Q: The target is the bacterial divalent-cation tolerance protein CutA: MTNGGPALVVLVTVPSDAQAVELGQRLVDERLAACVNVVPGITSIFMWEGRREEAAETLLLIKTRREGYPALQQRILELHPYSVPEILALAVVEGSPAYLQWVRDSVPVEGR

The starting nanobody, numbered sequentially along its chain, is: QVQLQESGGGLVQPGGSLRLSCAASGFTLGTYDMSWVRQAPGEGREWVSSIKAKNGRTYYADSVKGRFTIARDNVKNTLYLLMDSLKSDDTAVYYCARQGSFGYLTALSWGQGTQVTVSS

This is the structural model for those sequences.
């Protein structure tokens, strides 16, 4: 029996807290994520066309399972206000077993 | 020859309404993600609202959600911001932007801005 790959924490930024909450609610309701933490008050600093740009944004920490990532990414791309949003997946190397099991149970994958 | 020209700003009392327009020329407005961005005196640029070209989804900053509505008219090649229940905190220069792929600060084009002043 296959348990799937490791849990993931997926980092996503959006331009506002309301968008972050709405996106997080939708991902959880659609069972693409077990949990979404919304972290307001981040500053994104980057170079664009030779200029340093700075933006106030909101960070989502999305807990999901690896097998569900392709569907999660596709849904974020559809819902996100940017065409090329920041979406970065980090593998969870260790976690409490009960929490990790809950993450897997919260994100059904076709045939699993 | 890409141009964005905002209009419709002015002085309004708290609780009032305004409609901002952004006439686009040199490109087809409906094929680009578009944004409204505002800047109050002494502050940085604040994203207000966006509309996505692909699916027409609309997005709003926390401070304006429920009060402002972004819309576009592809026949007139014009973007709108309908502002209701205006507050003194909404006082700013409002810019229309042709949004870049990575968000509003990577805009391909900016308008000249239109002043909105909310005071009693």
């Amino acid at each position: 029996m296959t348990n799937g790959g490791p849990a993931l924490v997926v980092l996503v930024t959006v331009p506002s807290d309301a968008q972050a909450v709405e996106l997080g609610q939708r991902l959880v309701d659609e069972r693409l994520a077990a949990c979404v933490n919304v972290v307001p008050g981040i500053t994104s600093i980057f170079m664009w066309e030779g200029r340093r740009e700075e933006a106030a944004e909101t960070l989502l920490l999305i807990k999901t399972r690896r097998e569900g990532y392709p569907a999660l990414q596709q849904r974020i791309l559809e819902l996100h206000p940017y065409s090329v949003p920041e979406i970065l997946a980090l593998a969870v190397v260790e976690g409490s077993p009960a929490y990790l099991q809950w993450v897997r149970d919260s994100v059904p994958v076709e045939g699993r | 020859q890409v141009q964005l020209q905002e209009s419709g700003g002015g002085l309004v009392q708290p609780g009032g309404s305004l409609r901002l327009s952004c006439a686009a020329s040199g490109f087809t407005l409906g094929t680009y993600d578009m944004s409204w961005v505002r800047q109050a005196p002494g502050e940085g640029r604040e994203w207000v609202s966006s509309i996505k070209a692909k699916n027409g989804r609309t997005y709003y900053a926390d401070s304006v959600k429920g009060r402002f509505t972004i819309a576009r008219d592809n026949v007139k090649n014009t973007l709108y911001l309908l502002m209701d229940s205006l507050k003194s905190d909404d006082t700013a220069v409002y810019y229309c932007a042709r949004q870049g792929s990575f968000g509003y600060l990577t805009a391909l084009s900016w308008g000249q801005g239109t002043q909105v002043t909310v005071s009693s």

A: All structures and binding effects here are computed predictions, not experimental measurements.

Q: The nanobody's Thr106, in CDR3, rests against target Phe46 and Trp48. What does T106E do?

A: Predicted binding is weaker, and no reliable pose emerges. A charged carboxylate is probably costly to bury against two aromatic rings.

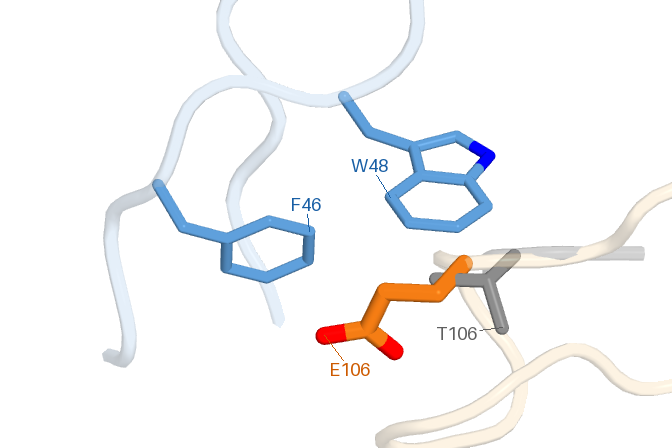
T106E beside target Phe46 and Trp48, with the old side chain gray, the new one orange and target residues blue. In every panel, a dashed line is a polar contact in that particular model; the description keeps to bonds found in a majority of the models.

Q: Gln99 in CDR3 hydrogen-bonds to the backbone of target Pro81. What about Q99V?

A: It comes out behind in the prediction, with its placement uncertain. Valine's side chain cannot make that hydrogen bond, which may explain the loss.

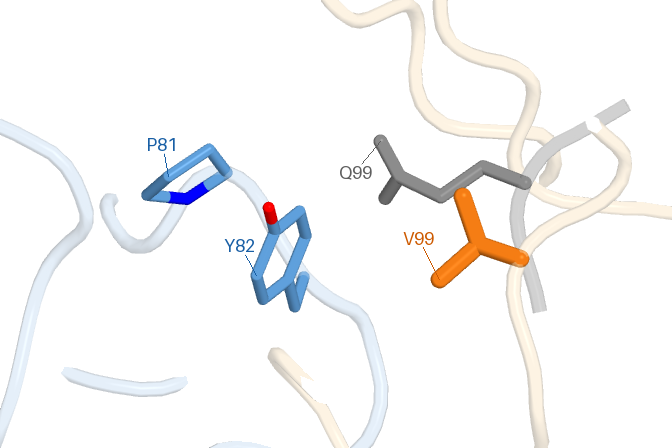
Q99V near target Pro81 and Tyr82.

Q: Tyr59 in CDR2 lies against target Gln19, Leu79, His80 and Pro81, bonding to the Leu79 and His80 backbones. How does Y59L/T106Y fare, also replacing the threonine beside target Phe46 and Trp48?

A: It is a poorer predicted binder, without a dependable pose. Leucine lacks the hydroxyl, and tyrosine may crowd position 106, but the effects cannot be separated.

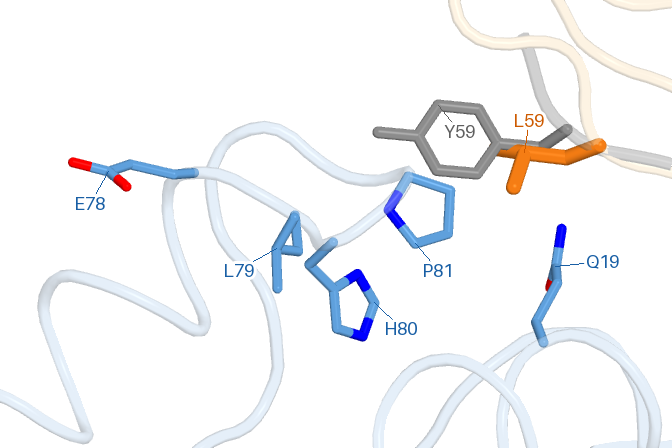
Y59L among target Gln19, Leu79, His80 and Pro81.

Q: Y104V/T106V changes that same threonine and CDR3's Tyr104, which grazes target Pro15, Ala55, Ala56 and Tyr82. What happens?

A: The pair is predicted to weaken binding. No clear pose is available to explain why, though valine at 104 may be too short to reach the target.

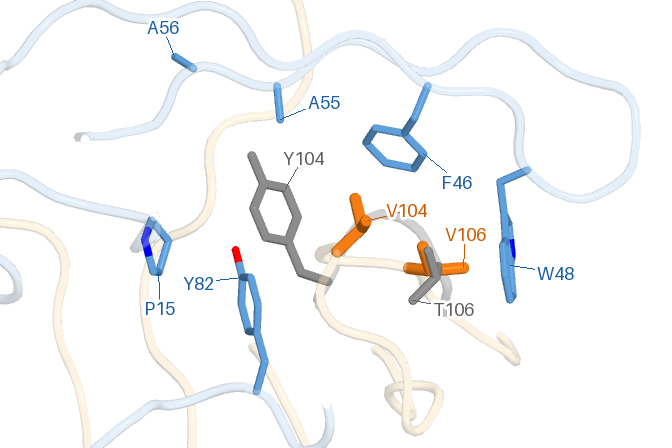
Y104V/T106V laid onto the parent pose, near target Pro15, Phe46, Trp48 and Tyr82.

Q: And G103S/Y104F/T106I, changing those two positions along with Gly103, which only brushes target Tyr82?

A: Predicted binding is much stronger, and this variant becomes the parent sequence. Phe104 settles against target Pro15 and Tyr82, Ile106 keeps the contacts with Phe46 and Trp48, and Ser103 touches the target only lightly. Better nonpolar packing is plausible, but no single mutation can take the credit.

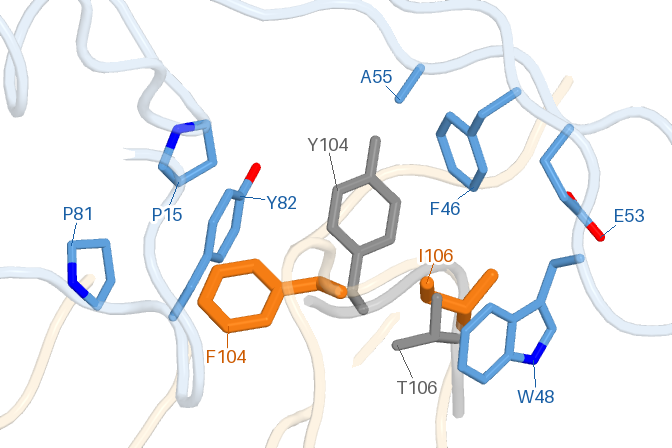
Y104F and T106I with target Pro15, Phe46, Trp48 and Tyr82.

Q: In CDR3, Phe102 now meets target Phe46, Trp48 and Val84, while Ser103 skims Phe46, Ala55 and Tyr82. What does F102Y/S103I do?

A: The modelled interface deteriorates sharply, leaving no trustworthy pose. A buried hydroxyl at 102 or a branched side chain at 103 could each disturb the loop.

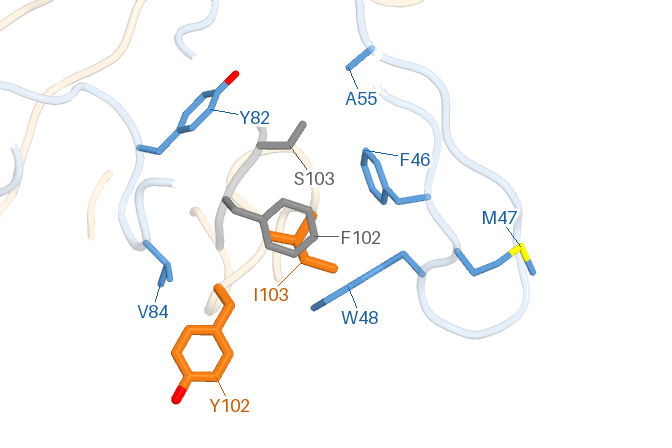
F102Y/S103I laid onto the parent pose, near target Phe46, Trp48, Tyr82 and Val84.

Q: Asp33 in CDR1 hydrogen-bonds to target Ser83, and Arg57 in CDR2 sits near the like-charged target Arg26. How about D33L/R57K?

A: It falls far behind in the prediction and cannot be placed reliably. Leucine cannot keep the hydrogen bond, a possible cause, while lysine retains the positive charge.

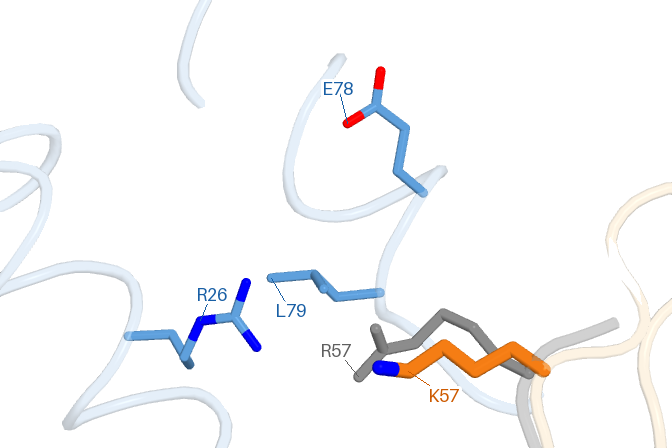
R57K laid onto the parent pose, near target Arg26, Glu78 and Leu79.

Q: What does F102L do alone, replacing the ring against target Phe46, Trp48 and Val84?

A: Predicted binding is much weaker, with no settled pose. Leucine is also hydrophobic, so the flat ring's shape seems to matter among these aromatic neighbours.

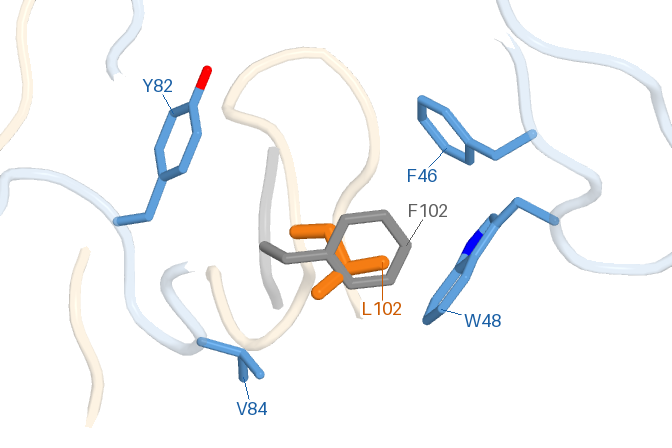
F102L beside target Phe46, Trp48 and Val84.

Q: The nanobody's Tyr59 now contacts target Leu79, His80 and Pro81 and bonds to the Leu79 backbone. What follows from Y59T?

A: The variant is a far poorer predicted binder. Thr59 reaches only target Gln19. The nanobody's Arg57 gains a salt bridge to target Glu22, but this apparently cannot replace tyrosine's broad packing and hydrogen bond.

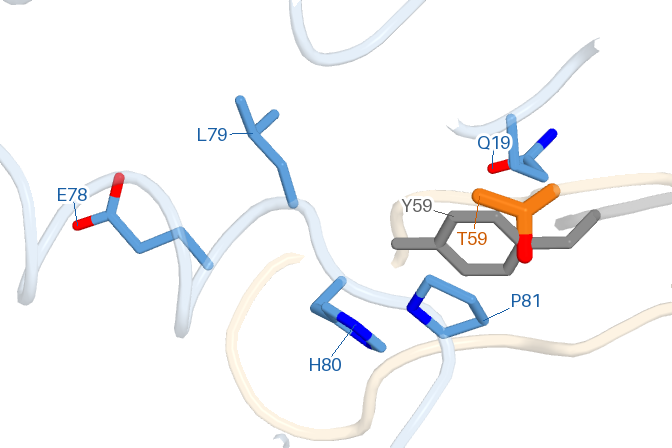
Y59T with target Gln19, Leu79, His80 and Pro81.

Q: And S103V, at the serine lightly touching target Phe46, Ala55 and Tyr82?

A: It is predicted to weaken binding greatly, and the pose becomes uncertain. Valine removes a polar group and branches close to the backbone, either of which may suit this loop badly.

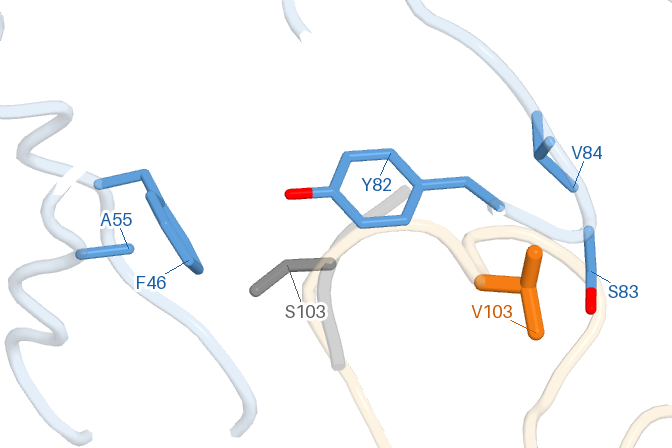
S103V laid onto the parent pose, near target Phe46, Ala55 and Tyr82.

Q: D33N/F104I alters the aspartate bonded to target Ser83 and the ring against target Pro15 and Tyr82. How does it compare?

A: It comes out behind in the prediction. Asn33 keeps the Ser83 bond, whereas Ile104 holds Tyr82 but loses Pro15. That suggests the missing ring is responsible, though the lost charge could contribute.

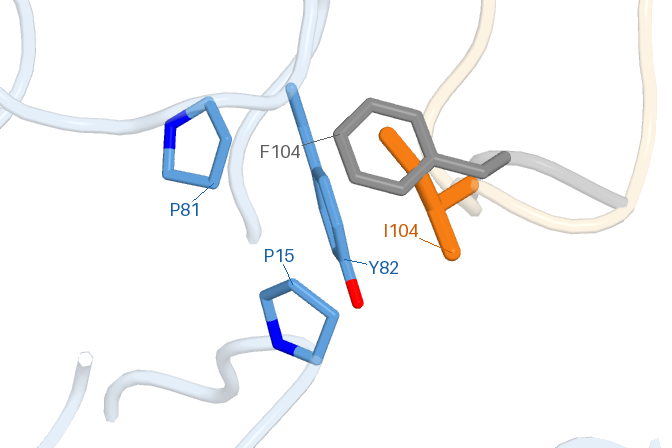
F104I beside target Pro15, Pro81 and Tyr82.

Q: What about S103N/F104Y, changing that same ring and the serine skimming target Phe46, Ala55 and Tyr82?

A: The modelled interface improves, making this the parent sequence. Asn103 lies against target Phe46 and hydrogen-bonds to Glu57. Tyr104 contacts target Pro15, Ala55 and Tyr82 and bonds to the Ala56 backbone. Both mutations may help by adding polar anchors on the target's strand without sacrificing packing.

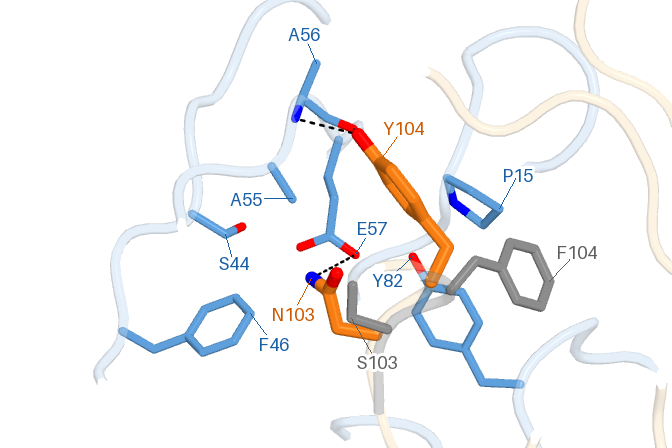
S103N/F104Y with target Pro15, Phe46, Ala56, Glu57 and Tyr82.

Q: Asn55 in CDR2 bonds to the backbone of target Glu78. What happens with N55R/N103H, which also replaces the asparagine bonded to target Glu57?

A: Predicted binding is far weaker. Arg55 finds no lasting partner, and His103 meets target Phe46 and Tyr82 without the Glu57 bond. The nanobody's Tyr104 also loses its bond to target Ala56, so missing hydrogen bonds are a likely cause.

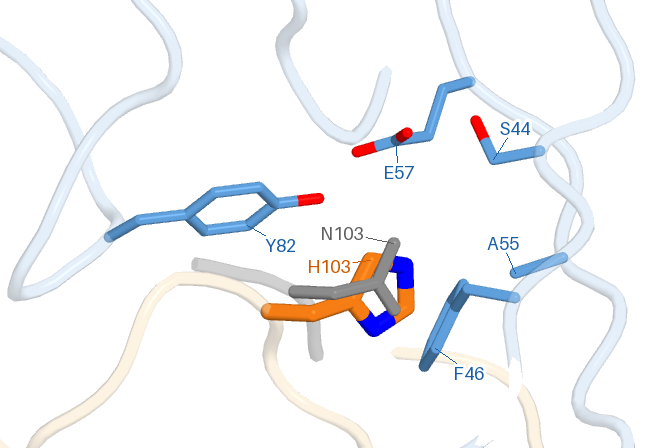
N103H near target Phe46, Glu57 and Tyr82.

Q: In CDR3, Gly100 grazes target Ser83 and Val84, Asn103 engages Phe46 and Glu57, and Ile106 meets Phe46 and Trp48. How does G100T/N103H/I106V fare?

A: It is a much poorer predicted binder. Thr100 reaches target Trp48, His103 stays against Phe46, and Val106 keeps both aromatic contacts. The Glu57 bond disappears again, a possible cause that this combination does not isolate.

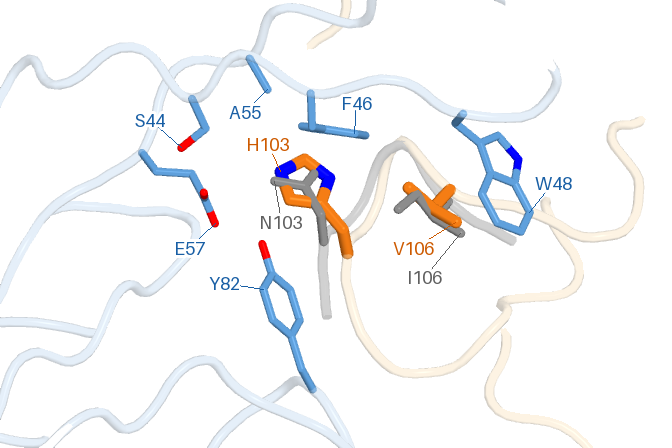
N103H and I106V with target Phe46, Trp48 and Glu57.

Q: N55R/F102L/Y104V replaces the asparagine bonded to target Glu78, the phenylalanine now just brushing Trp48, Glu57, Tyr82 and Val84, and the tyrosine bonded to Ala56. What results?

A: The modelled interface deteriorates severely, with no credible pose. F102L is damaging alone in an earlier parent sequence, and removing two hydrogen-bonding side chains probably adds to the cost.

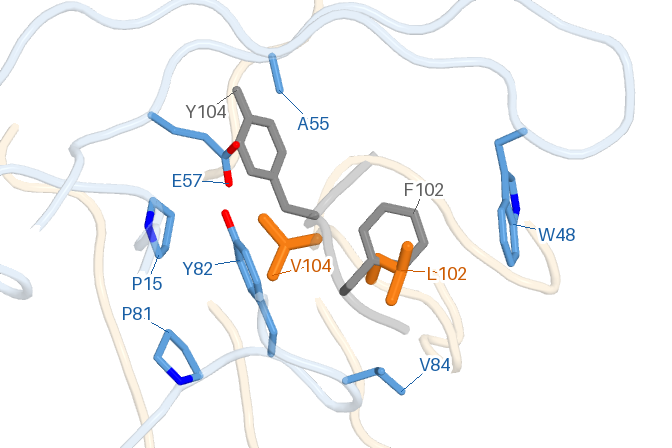
F102L and Y104V among target Pro15, Trp48, Tyr82 and Val84.

Q: And F102Y/N103Y, at that loosely touching phenylalanine and the asparagine contacting target Phe46 and Glu57?

A: It lands far behind in the prediction. Both tyrosines rest on target Phe46, and Tyr103 also meets Ala55 and Tyr82, but the Glu57 bond is gone. The nanobody's Trp47, Lys52 and Tyr59 each lose a contact, suggesting that the added bulk shifts its seating.

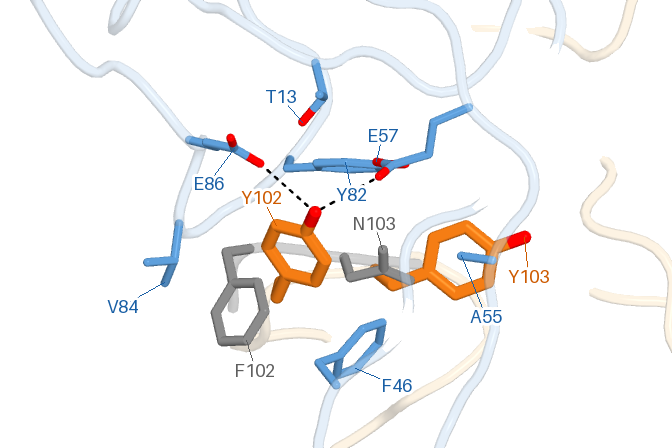
F102Y/N103Y near target Phe46, Ala55, Glu57 and Tyr82.

Q: What does I106A do to the side chain resting against target Phe46 and Trp48?

A: It is predicted to strengthen binding greatly and gives the new parent sequence. Ala106 still contacts both rings. The nanobody's Ser101 and Phe102 now press against target Trp48, and its Leu105 against Glu53, although its Asn55 loses the Glu78 bond. The smaller side chain probably lets CDR3 sit closer.

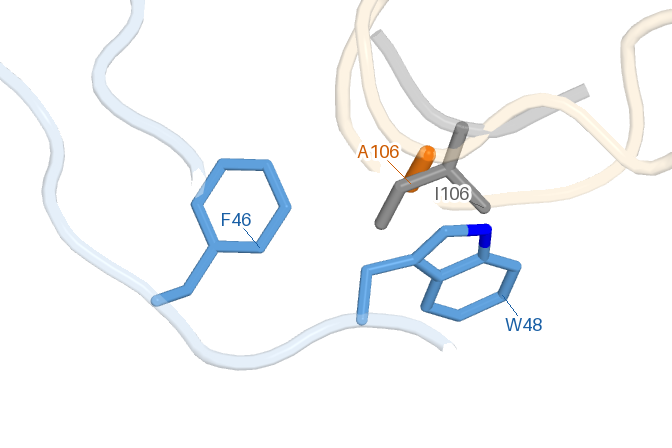
I106A beside target Phe46 and Trp48.

Q: D33E/L108V changes the aspartate bonded to target Ser83 and a CDR3 leucine skimming target Trp48 and Glu49. How does it do?

A: Predicted binding is weaker. Glu33 keeps the Ser83 bond and adds contacts with that residue's backbone and target Tyr82, while Val108 grazes only Glu49. The nanobody's Lys52 and Tyr60 lose bonds to target Tyr82 and Gln19, respectively, but these mixed changes give no clear explanation.

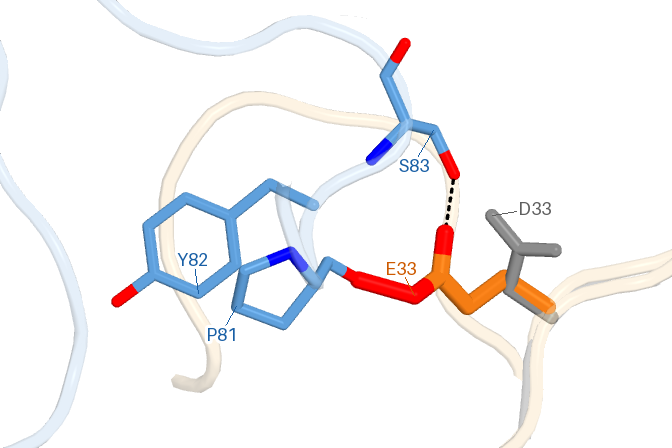
D33E near target Pro81, Tyr82 and Ser83.

Q: The nanobody's Tyr59 spans target Gln19, Leu79, His80 and Pro81, while its Gln99 now hardly reaches Ser83. What about Y59T/Q99A?

A: It is a poorer predicted binder. Thr59 keeps only target Gln19 and Pro81, losing the Leu79 backbone bond, and Ala99 remains marginal. Losing the tyrosine is the likelier cause, given the result for Y59T alone.

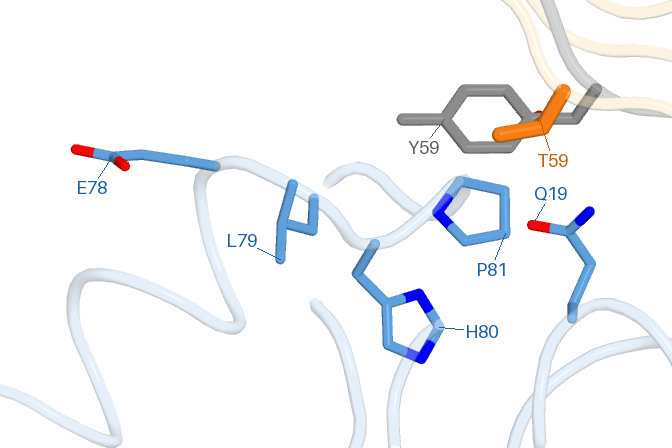
Y59T among target Gln19, Leu79, His80 and Pro81.

Q: Which variant ranks highest overall?

A: The one produced by I106A, a far better predicted binder than the start. With tyrosine back at 104, its net mutations are G103N/T106A: QVQLQESGGGLVQPGGSLRLSCAASGFTLGTYDMSWVRQAPGEGREWVSSIKAKNGRTYYADSVKGRFTIARDNVKNTLYLLMDSLKSDDTAVYYCARQGSFNYLAALSWGQGTQVTVSS

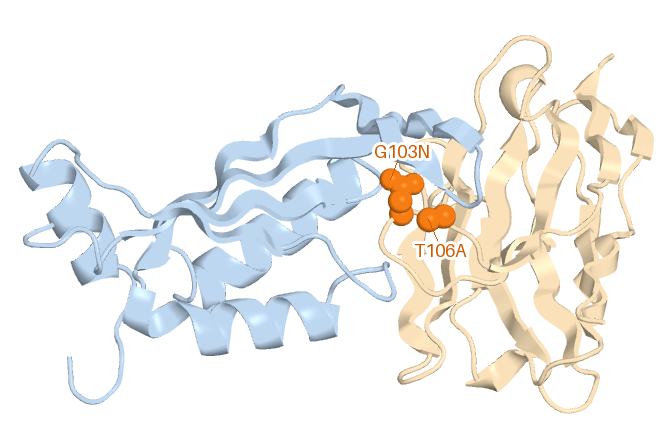
The whole final complex, with the target pale blue, the nanobody pale orange and side chains differing from the start as orange spheres.

Q: What does this target want from a binder?

A: The predictions favor a CDR3 fitted closely against target Phe46 and Trp48, with phenylalanine at 102 and a small alanine at 106. They also favor Asn103 and Tyr104 as a pair, hydrogen-bonding to target Glu57 and the Ala56 backbone, with the tyrosine ring against Pro15 and Tyr82. Outside CDR3, they favor the nanobody's Tyr59 across the target's Leu79 to Pro81 stretch, and a short polar residue such as Asp33 facing target Ser83.

They disfavor glutamate or bulk at 106, leucine at 102, valine at 99 or 103, and threonine at 59. Rings at 103 and aliphatic residues at 104 also look unfavorable, though that evidence comes only from combined mutations.